The target is the XisI protein from Cyanophyceae.

Target sequence: MDTMMFYQNTVEKILKDYAEIPYSYGDIRQYVIVDAERTHFLLFNEGWNGKKRVHGVVTHVEIRDSKLWIHFDGTEDGITDELVTAGISKENIVLAFHPPQVRQHTGYAIA

Starting nanobody (VHH), numbered sequentially along the chain: EVQLVESGGGVVQPGGSLRLSCVASRITENFLGMAWYRQTPGNQRDWLATIRFTGRTYYADSVKGRFTVSRDNAKNTVYLQMNSLRPEDTALYYCRDTSNDYWGQGTLVTVSS

Computed backbone of the complex, before any changes:
């Protein structure tokens, strides 16, 4: 399995496994959206909490320049540790929700 | 392919405790998430708890504070510690490999006086 396919499969599996964890409130489903090129992976929630509409992106990961760019991660404890434990090197993960000045202090890639 | 075997079910009085085990038949590096469910006759399986391979846990409100999920990756085993059991906890309990969508055969827990 080449590196690109390993990244794609790992991100998709981690997010789909998160999507199986039910919300404790409302009538909300989670699912993973992948673009045609399999470079963008979104964990999305959709549904209702009573009369309130729930609709949004929980996590957004992009594979760009042979690295994982985490643009947004609203999971409670984040997916970064799971990516590392799954075998993705910290130097290939960009915490893109931080400005570059902050990234240089995290131990992850700046870009 | 993984086979999952639950054990530890039985009959217990209200207020009692049981510890369920779920053993995976072989080691897999893709052991990303394991979950416990339960089912009463005529109903869908209810999610109870999830444990991620990092050890992070999630619980349904109905069992939070009473049930604890844990894992021993060296033994390919996930546990469900059930305390303060109530008659409504009577059910067939399943473990599930959520990453690969494998289910065990279930272990019966009966809580009755």

All structures and outcomes here are computed predictions, with no experimental confirmation.

## Design 1: T50F

Thr50, in the nanobody's CDR2, rests against the target's Ile21, and T50F puts an aromatic ring in its place. Predicted affinity decreases sharply, so the starting sequence remains the baseline. The model can no longer place the binder with confidence. Phenylalanine is normally a good partner for isoleucine, so the likely problem is a lack of room.

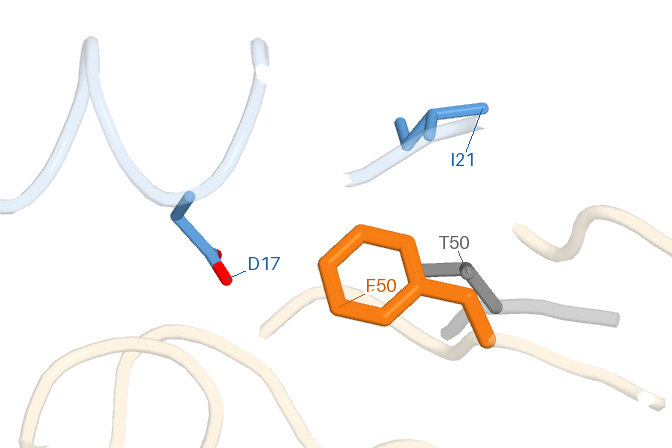
T50F, with the old side chain in gray, the new one in orange, and target residues Asp17 and Ile21 in blue. Only one of the repeated predictions is pictured each time, with dashes for its possible hydrogen bonds; the text goes by what most predictions agree on, which may be fewer bonds.

## Design 2: Y58D+R96S

Tyr58 in CDR2 also touches the target's Ile21, while Arg96 in CDR3 forms a salt bridge with its Glu20. With Y58D+R96S, the design comes out behind in the prediction and is dropped. No reliable binding geometry emerges. Aspartate is a poor neighbor for a hydrophobic side chain and serine cannot form a salt bridge, so either mutation could be responsible.

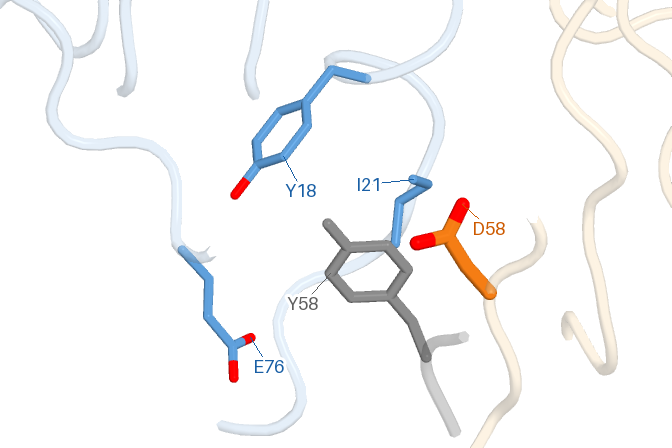
Y58D beside target residues Tyr18, Ile21 and Glu76.

## Design 3: F53L+Y58H

Both mutations shrink aromatic residues in CDR2: Phe53, which lies against the target's Glu82 and Thr85, and Tyr58, next to its Ile21. Predicted affinity increases, and F53L+Y58H becomes the baseline.

Leu53 sits on the target's Thr85 and Ala86, and binder Thr54 gains contact with its Asp81. His58 still touches Ile21 and adds a hydrogen bond to the target's Asp77. That bond or a better fit of the leucine may explain the gain. It comes even though binder Arg52 loses its salt bridge to target Asp17, and binder Arg56 loses those to Asp77 and Glu82.

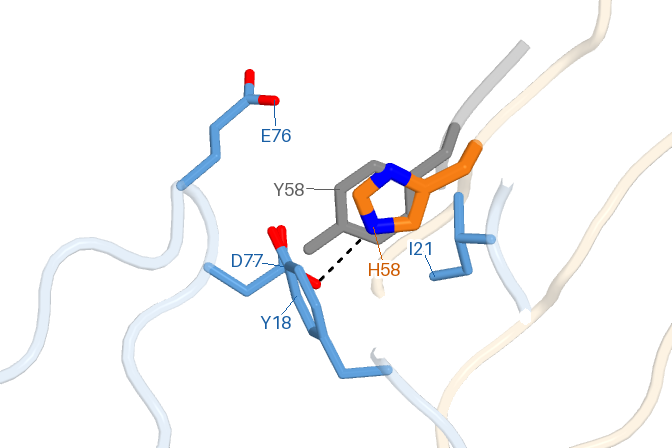
Y58H with the target's Tyr18, Ile21, Glu76 and Asp77.

## Design 4: T50I+R52Y

Arg52 in CDR2 hydrogen-bonds to the backbone of the target's Ile14, lies against its Asp17 and Tyr18, and pairs with its Glu82. Here it becomes tyrosine, while binder Thr50, beside target Ile21, becomes isoleucine. By the model, this design is much less likely to bind than the baseline. Its placement is uncertain, so crowding by either new side chain is only a guess.

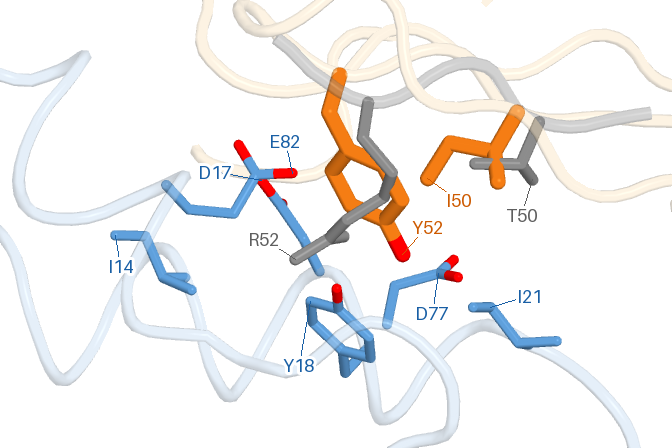
T50I+R52Y among target residues Ile14, Asp17, Tyr18, Ile21, Asp77 and Glu82.

## Design 5: R52W+L53V

The same arginine now becomes tryptophan, and binder Leu53, which covers the target's Thr85 and Ala86, shortens to valine. The pair comes out far behind in the prediction, with no dependable complex to inspect. The rigid indole may not fit where a flexible arginine does, though the shorter reach of valine could also contribute.

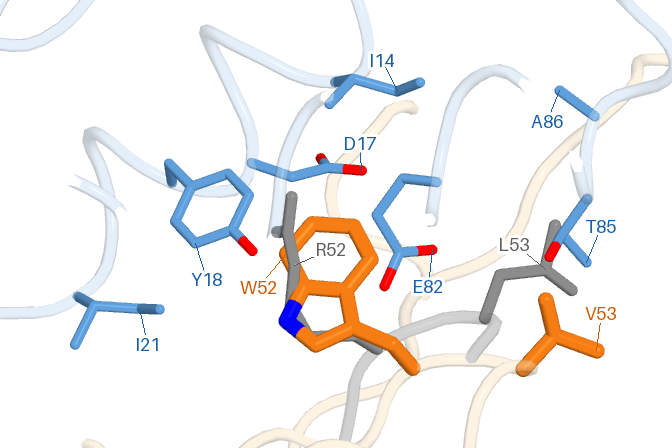
R52W+L53V with target residues including Asp17, Tyr18, Glu82, Thr85 and Ala86.

## Design 6: G33I+H58N

Gly33 in CDR1 hydrogen-bonds through its backbone to the target's Asp17, and binder His58 contacts the target's Ile21 and Asp77. Changing them to isoleucine and asparagine brings a large decrease in predicted affinity. The model finds no convincing arrangement. A branched side chain at 33 could keep the backbone away from Asp17, and asparagine offers Ile21 less surface than a ring does.

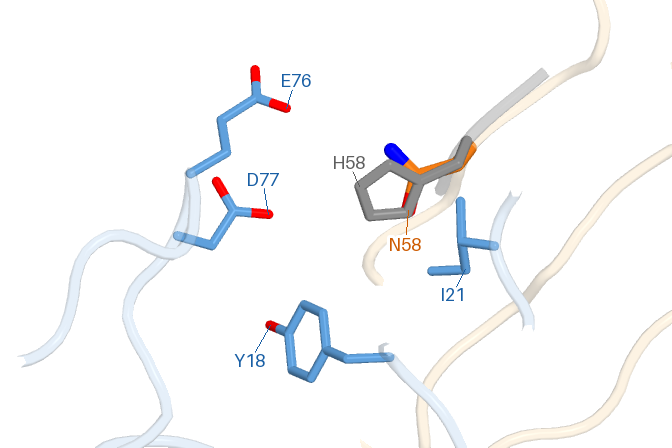
H58N near the target's Tyr18, Ile21, Glu76 and Asp77.

## Design 7: L32E+T54I

Leu32 in CDR1 leans on the target's Lys13, and Thr54 in CDR2 touches its Asp81 and Glu82. L32E+T54I adds a negative charge at the first site and removes a hydroxyl at the second. The model rates binding much less likely and cannot settle on an orientation. Glutamate could in principle pair with lysine, but isoleucine is probably a poor match for the acidic patch. The two effects cannot be separated.

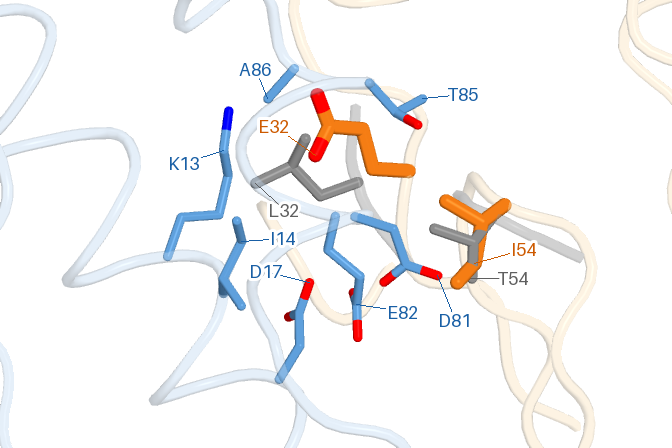
L32E+T54I with target residues including Lys13, Asp17, Asp81 and Glu82.

## Design 8: R52F

R52F, on its own, removes the binder arginine that bonds to the target's Ile14 backbone and Glu82 and lies along its Asp17 and Tyr18. This design comes out ahead in the prediction, and R52F joins F53L+Y58H in the baseline.

Phe52 stays in contact with Asp17, Tyr18 and Glu82 and also reaches the target's Ile21. Glu82 now takes hydrogen bonds from the backbones of binder Leu53 and Thr54 and from the Thr54 hydroxyl. A nonpolar ring probably suits the surface formed by Tyr18 and Ile21, while the neighboring loop makes up for the lost salt bridge.

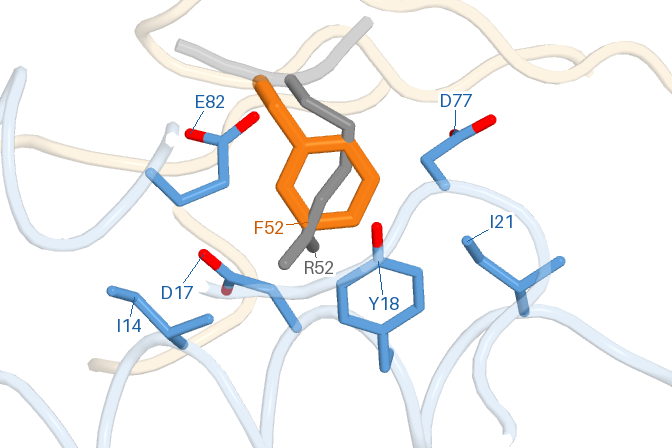
R52F amid target residues Ile14, Asp17, Tyr18, Ile21, Asp77 and Glu82.

## Design 9: T98R

Thr98 in CDR3 hydrogen-bonds to the target's Asp17 and touches its Glu20. T98R brings a positive charge to these acids. Predicted affinity decreases, so threonine stays.

Arg98 does form a salt bridge with Glu20 and contacts the target's Lys16. However, Asp17 loses its hydrogen bonds to both position 98 and binder Gly33. Binder Thr50 also parts from target Ile21, and binder Arg56 from target Asp81. The long side chain seems to shift the whole nanobody, costing more than the new bridge returns.

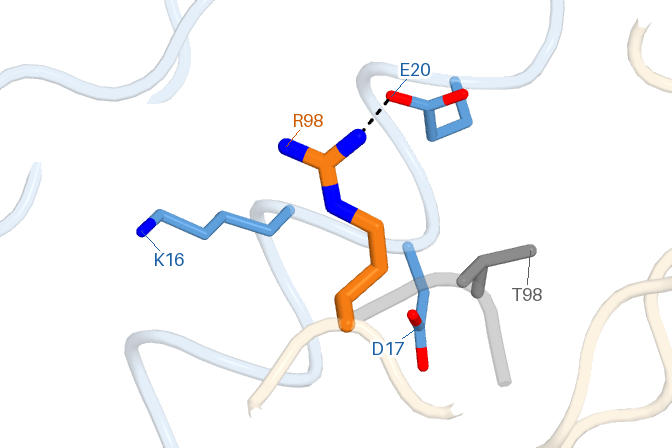
T98R beside the target's Lys16, Asp17 and Glu20.

## Design 10: L53I+R96Y

Binder Leu53, which covers the target's Thr85 and Ala86 and bonds through its backbone to Glu82, becomes isoleucine. Binder Arg96, the salt-bridge partner of target Glu20, becomes tyrosine. The result falls far behind the baseline in the prediction.

Ile53 retains only Thr85, and Tyr96 touches Glu20 without balancing its charge. Binder Thr54 loses its backbone bond to Glu82 and binder Arg56 its bond to the target's Gly78 backbone, although binder Ser99 gains a bond to target Asp17. Both mutated sites give something up, so either may account for the drop.

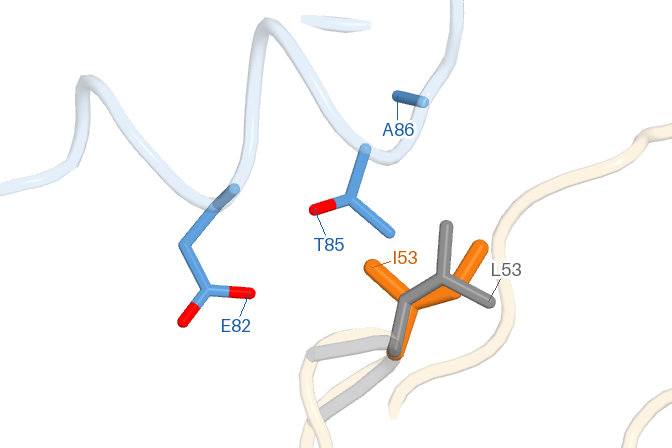
L53I with target residues Glu82, Thr85 and Ala86.

## Design 11: S99Y

Ser99 in CDR3 touches the target's Lys13 and makes a backbone hydrogen bond to its Asp17. With the much larger tyrosine there, predicted affinity is essentially unchanged, and the baseline keeps serine. Tyr99 lies along the target's Asn9, Glu12 and Lys13 and hydrogen-bonds to Asn9, but the bond to Asp17 is gone. This looks like an even trade at a position with room to spare.

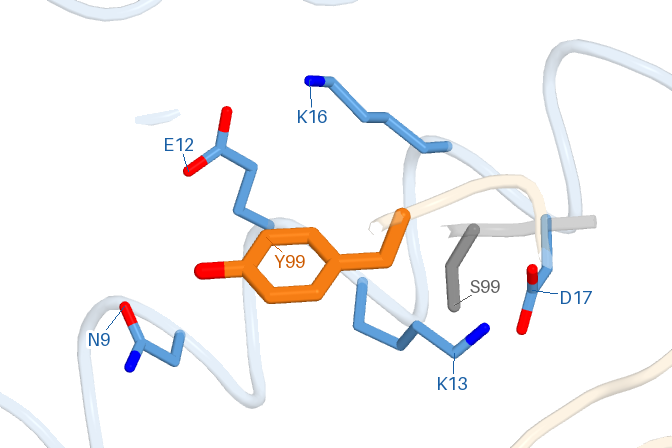
S99Y alongside the target's Asn9, Glu12, Lys13, Lys16 and Asp17.

## Design 12: F52W+R56T

Binder Phe52 sits among the target's Asp17, Tyr18, Ile21 and Glu82. Binder Arg56 bonds to the backbone of target Asp77 and Gly78 and forms a salt bridge with Asp81. F52W+R56T makes binding far less likely, by the model, and yields no trustworthy structure. Tryptophan may again be too large, while threonine has neither the length nor the charge to stand in for arginine.

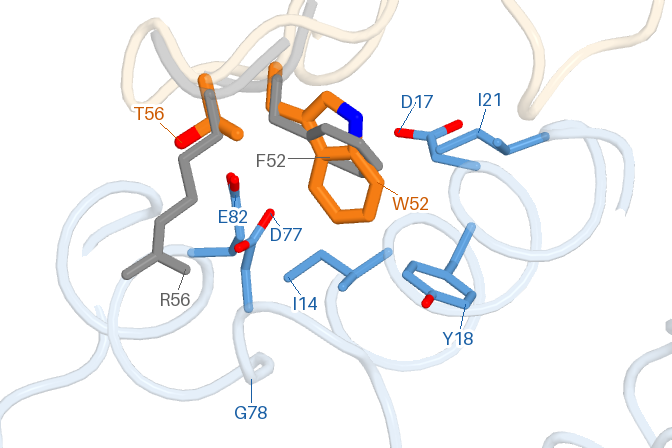
F52W+R56T with target residues including Tyr18, Ile21, Asp77, Gly78 and Glu82.

## Design 13: L32E+S99P

Binder Leu32 and Ser99 both touch the target's Lys13, and the serine also has its backbone bond to target Asp17. As glutamate and proline, they leave the design behind the baseline in the prediction.

Glu32 touches Lys13 without forming a salt bridge. Pro99 contacts the target's Lys13 and Lys16 but has no backbone NH to offer Asp17. Farther away, binder Leu53 and His58 lose their hydrogen bonds to target Glu82 and Asp77, respectively, which suggests that the pair loosens the overall fit.

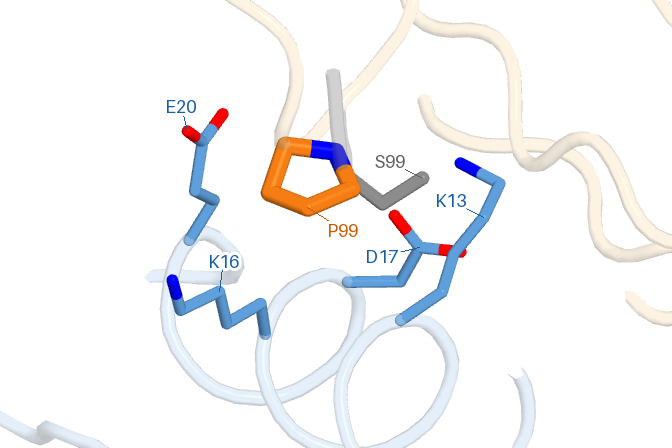
S99P near target residues Lys13, Lys16, Asp17 and Glu20.

## Design 14: R96V+S99E

In CDR3, valine replaces Arg96, which pairs with the target's Glu20, and glutamate replaces Ser99, which contacts its Lys13 and Asp17. Predicted affinity decreases steeply.

Val96 makes no consistent contact, and Glu99 rests on the target's Lys13 and Lys16 without a salt bridge. Binder Arg56 also lets go of target Asp77 and Gly78. The missing charge at 96 is a plausible cause, as is an extra negative charge near Asp17 and Glu20.

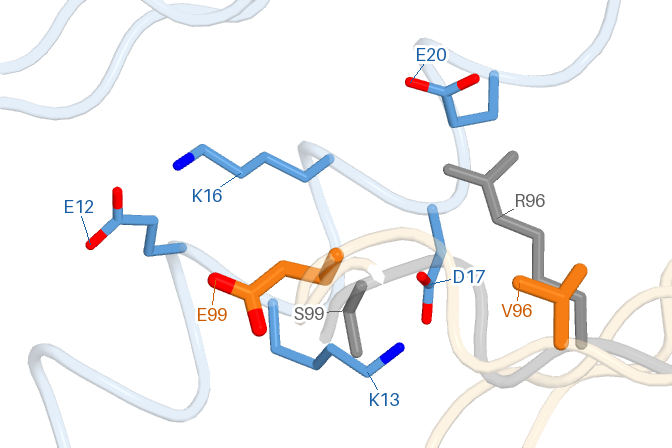
R96V+S99E with the target's Glu12, Lys13, Lys16, Asp17 and Glu20.

## Design 15: F52Y+S99N

F52Y adds a hydroxyl to the binder ring that contacts the target's Asp17, Tyr18, Ile21 and Glu82, while S99N replaces the serine beside its Lys13 and Asp17. According to the model, the design is much less likely to bind, and its position on the target is unresolved. Since position 99 tolerates even tyrosine, suspicion falls on a poorly accommodated hydroxyl at 52, although that mutation is not tested alone.

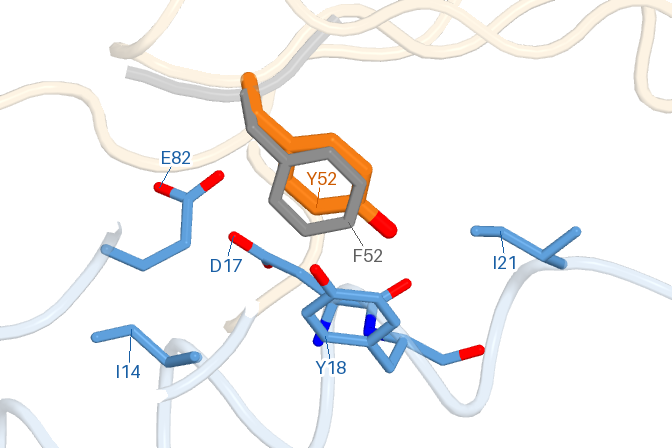
F52Y among target residues Ile14, Asp17, Tyr18, Ile21 and Glu82.

## Design 16: N30P+R56K

Asn30 in CDR1 only grazes the target's Phe6, whereas binder Arg56 holds the backbone of target Asp77 and Gly78 and pairs with Asp81. With proline and lysine in their places, predicted affinity increases, and both mutations enter the baseline.

Lys56 keeps the Asp77 backbone bond and the Asp81 salt bridge but drops Gly78, and Pro30 has no lasting contact with the target. These contacts do not explain the gain. Proline might stiffen CDR1, or lysine might fit more easily.

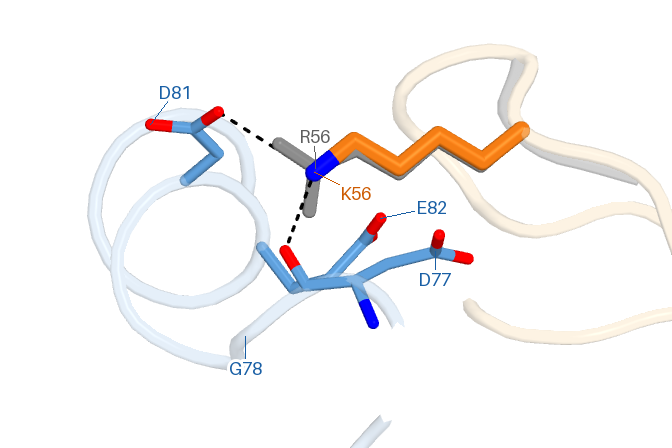
R56K beside the target's Asp77, Gly78, Asp81 and Glu82.

## Design 17: T54Y

Binder Thr54 nestles against the target's Asp81, Glu82 and Thr85, bonding to Glu82 through both backbone and hydroxyl. Replacing it with tyrosine puts the design far behind in the prediction.

Tyr54 keeps the same neighbors and the backbone bond, but the side-chain bond disappears. Binder Lys56 also loses its hydrogen bond to target Asp77 and its salt bridge with Asp81. The ring probably carries its hydroxyl too far out for Glu82 and displaces the lysine.

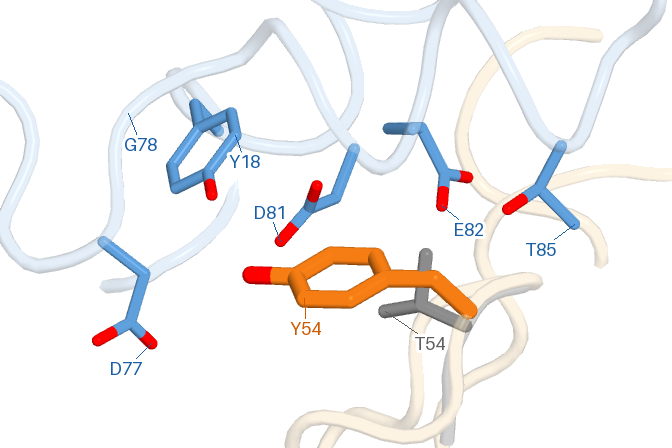
T54Y with target residues Tyr18, Asp77, Gly78, Asp81, Glu82 and Thr85.

## Design 18: F52I+T54Y

Here isoleucine replaces binder Phe52, whose target neighbors include Tyr18 and Ile21, and tyrosine again replaces the threonine bonded to target Glu82. Predicted affinity decreases greatly relative to the baseline, and the model offers no credible complex. T54Y is already costly alone, so this says little about isoleucine, though losing the flat ring may weaken the packing further.

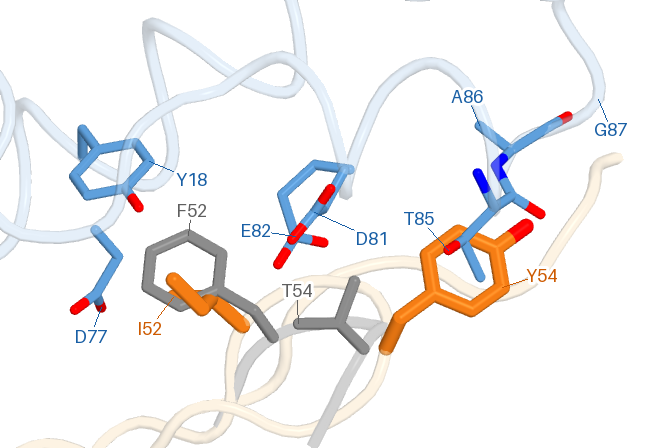
F52I+T54Y laid onto the baseline's pose, with target residues including Tyr18, Asp77, Asp81, Glu82 and Thr85.

## The best design and what the target favors

Design 16 is the best overall. It carries N30P+R52F+F53L+R56K+Y58H, comes out far ahead of the starting nanobody in the prediction, and has a confidently modelled interface.

Final sequence: EVQLVESGGGVVQPGGSLRLSCVASRITEPFLGMAWYRQTPGNQRDWLATIFLTGKTHYADSVKGRFTVSRDNAKNTVYLQMNSLRPEDTALYYCRDTSNDYWGQGTLVTVSS

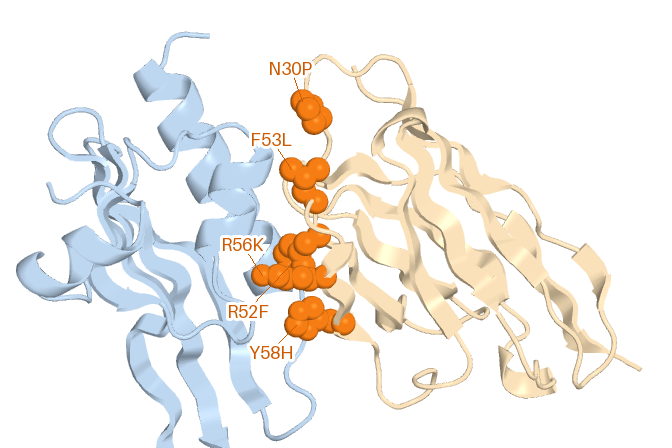
The whole final complex, with the target in pale blue, the binder in pale orange, and side chains that differ from the start as orange spheres.

The predictions favor a binder that covers the target's Tyr18 and Ile21 with closely fitting side chains and supplies hydrogen bonds and positive charges to the surrounding acids. CDR2 carries much of this. Phenylalanine is the best residue tried at 52, and Ile21 is also covered by the binder's small Thr50, framework Trp47 and His58, which bonds to target Asp77 as well. Binder position 54 favors a short hydroxyl side chain for target Glu82. Leucine at 53 suits the target's Thr85 and Ala86, and lysine at 56 suits its Asp77 and Asp81, although these two, like His58 and Pro30, improve the prediction only as parts of pairs.

In CDR1 and CDR3, the predictions favor keeping Gly33 and Thr98 bonded to the target's Asp17, Arg96 paired with its Glu20, and Leu32 against its Lys13, which also forms a salt bridge with binder Glu29. Of these positions, only 98 is tested alone. Binder position 99 has room for tyrosine, without predicted benefit.

The clearest things to avoid are aromatic bulk at binder positions 50 and 54 and arginine at 98. Tyrosine, tryptophan or isoleucine at 52 and removal of the charge at 96 also look unfavorable, though each comes with a second mutation. In these predictions, a salt bridge can be given up for a better fit, and a new one does not pay if it pulls neighboring contacts apart.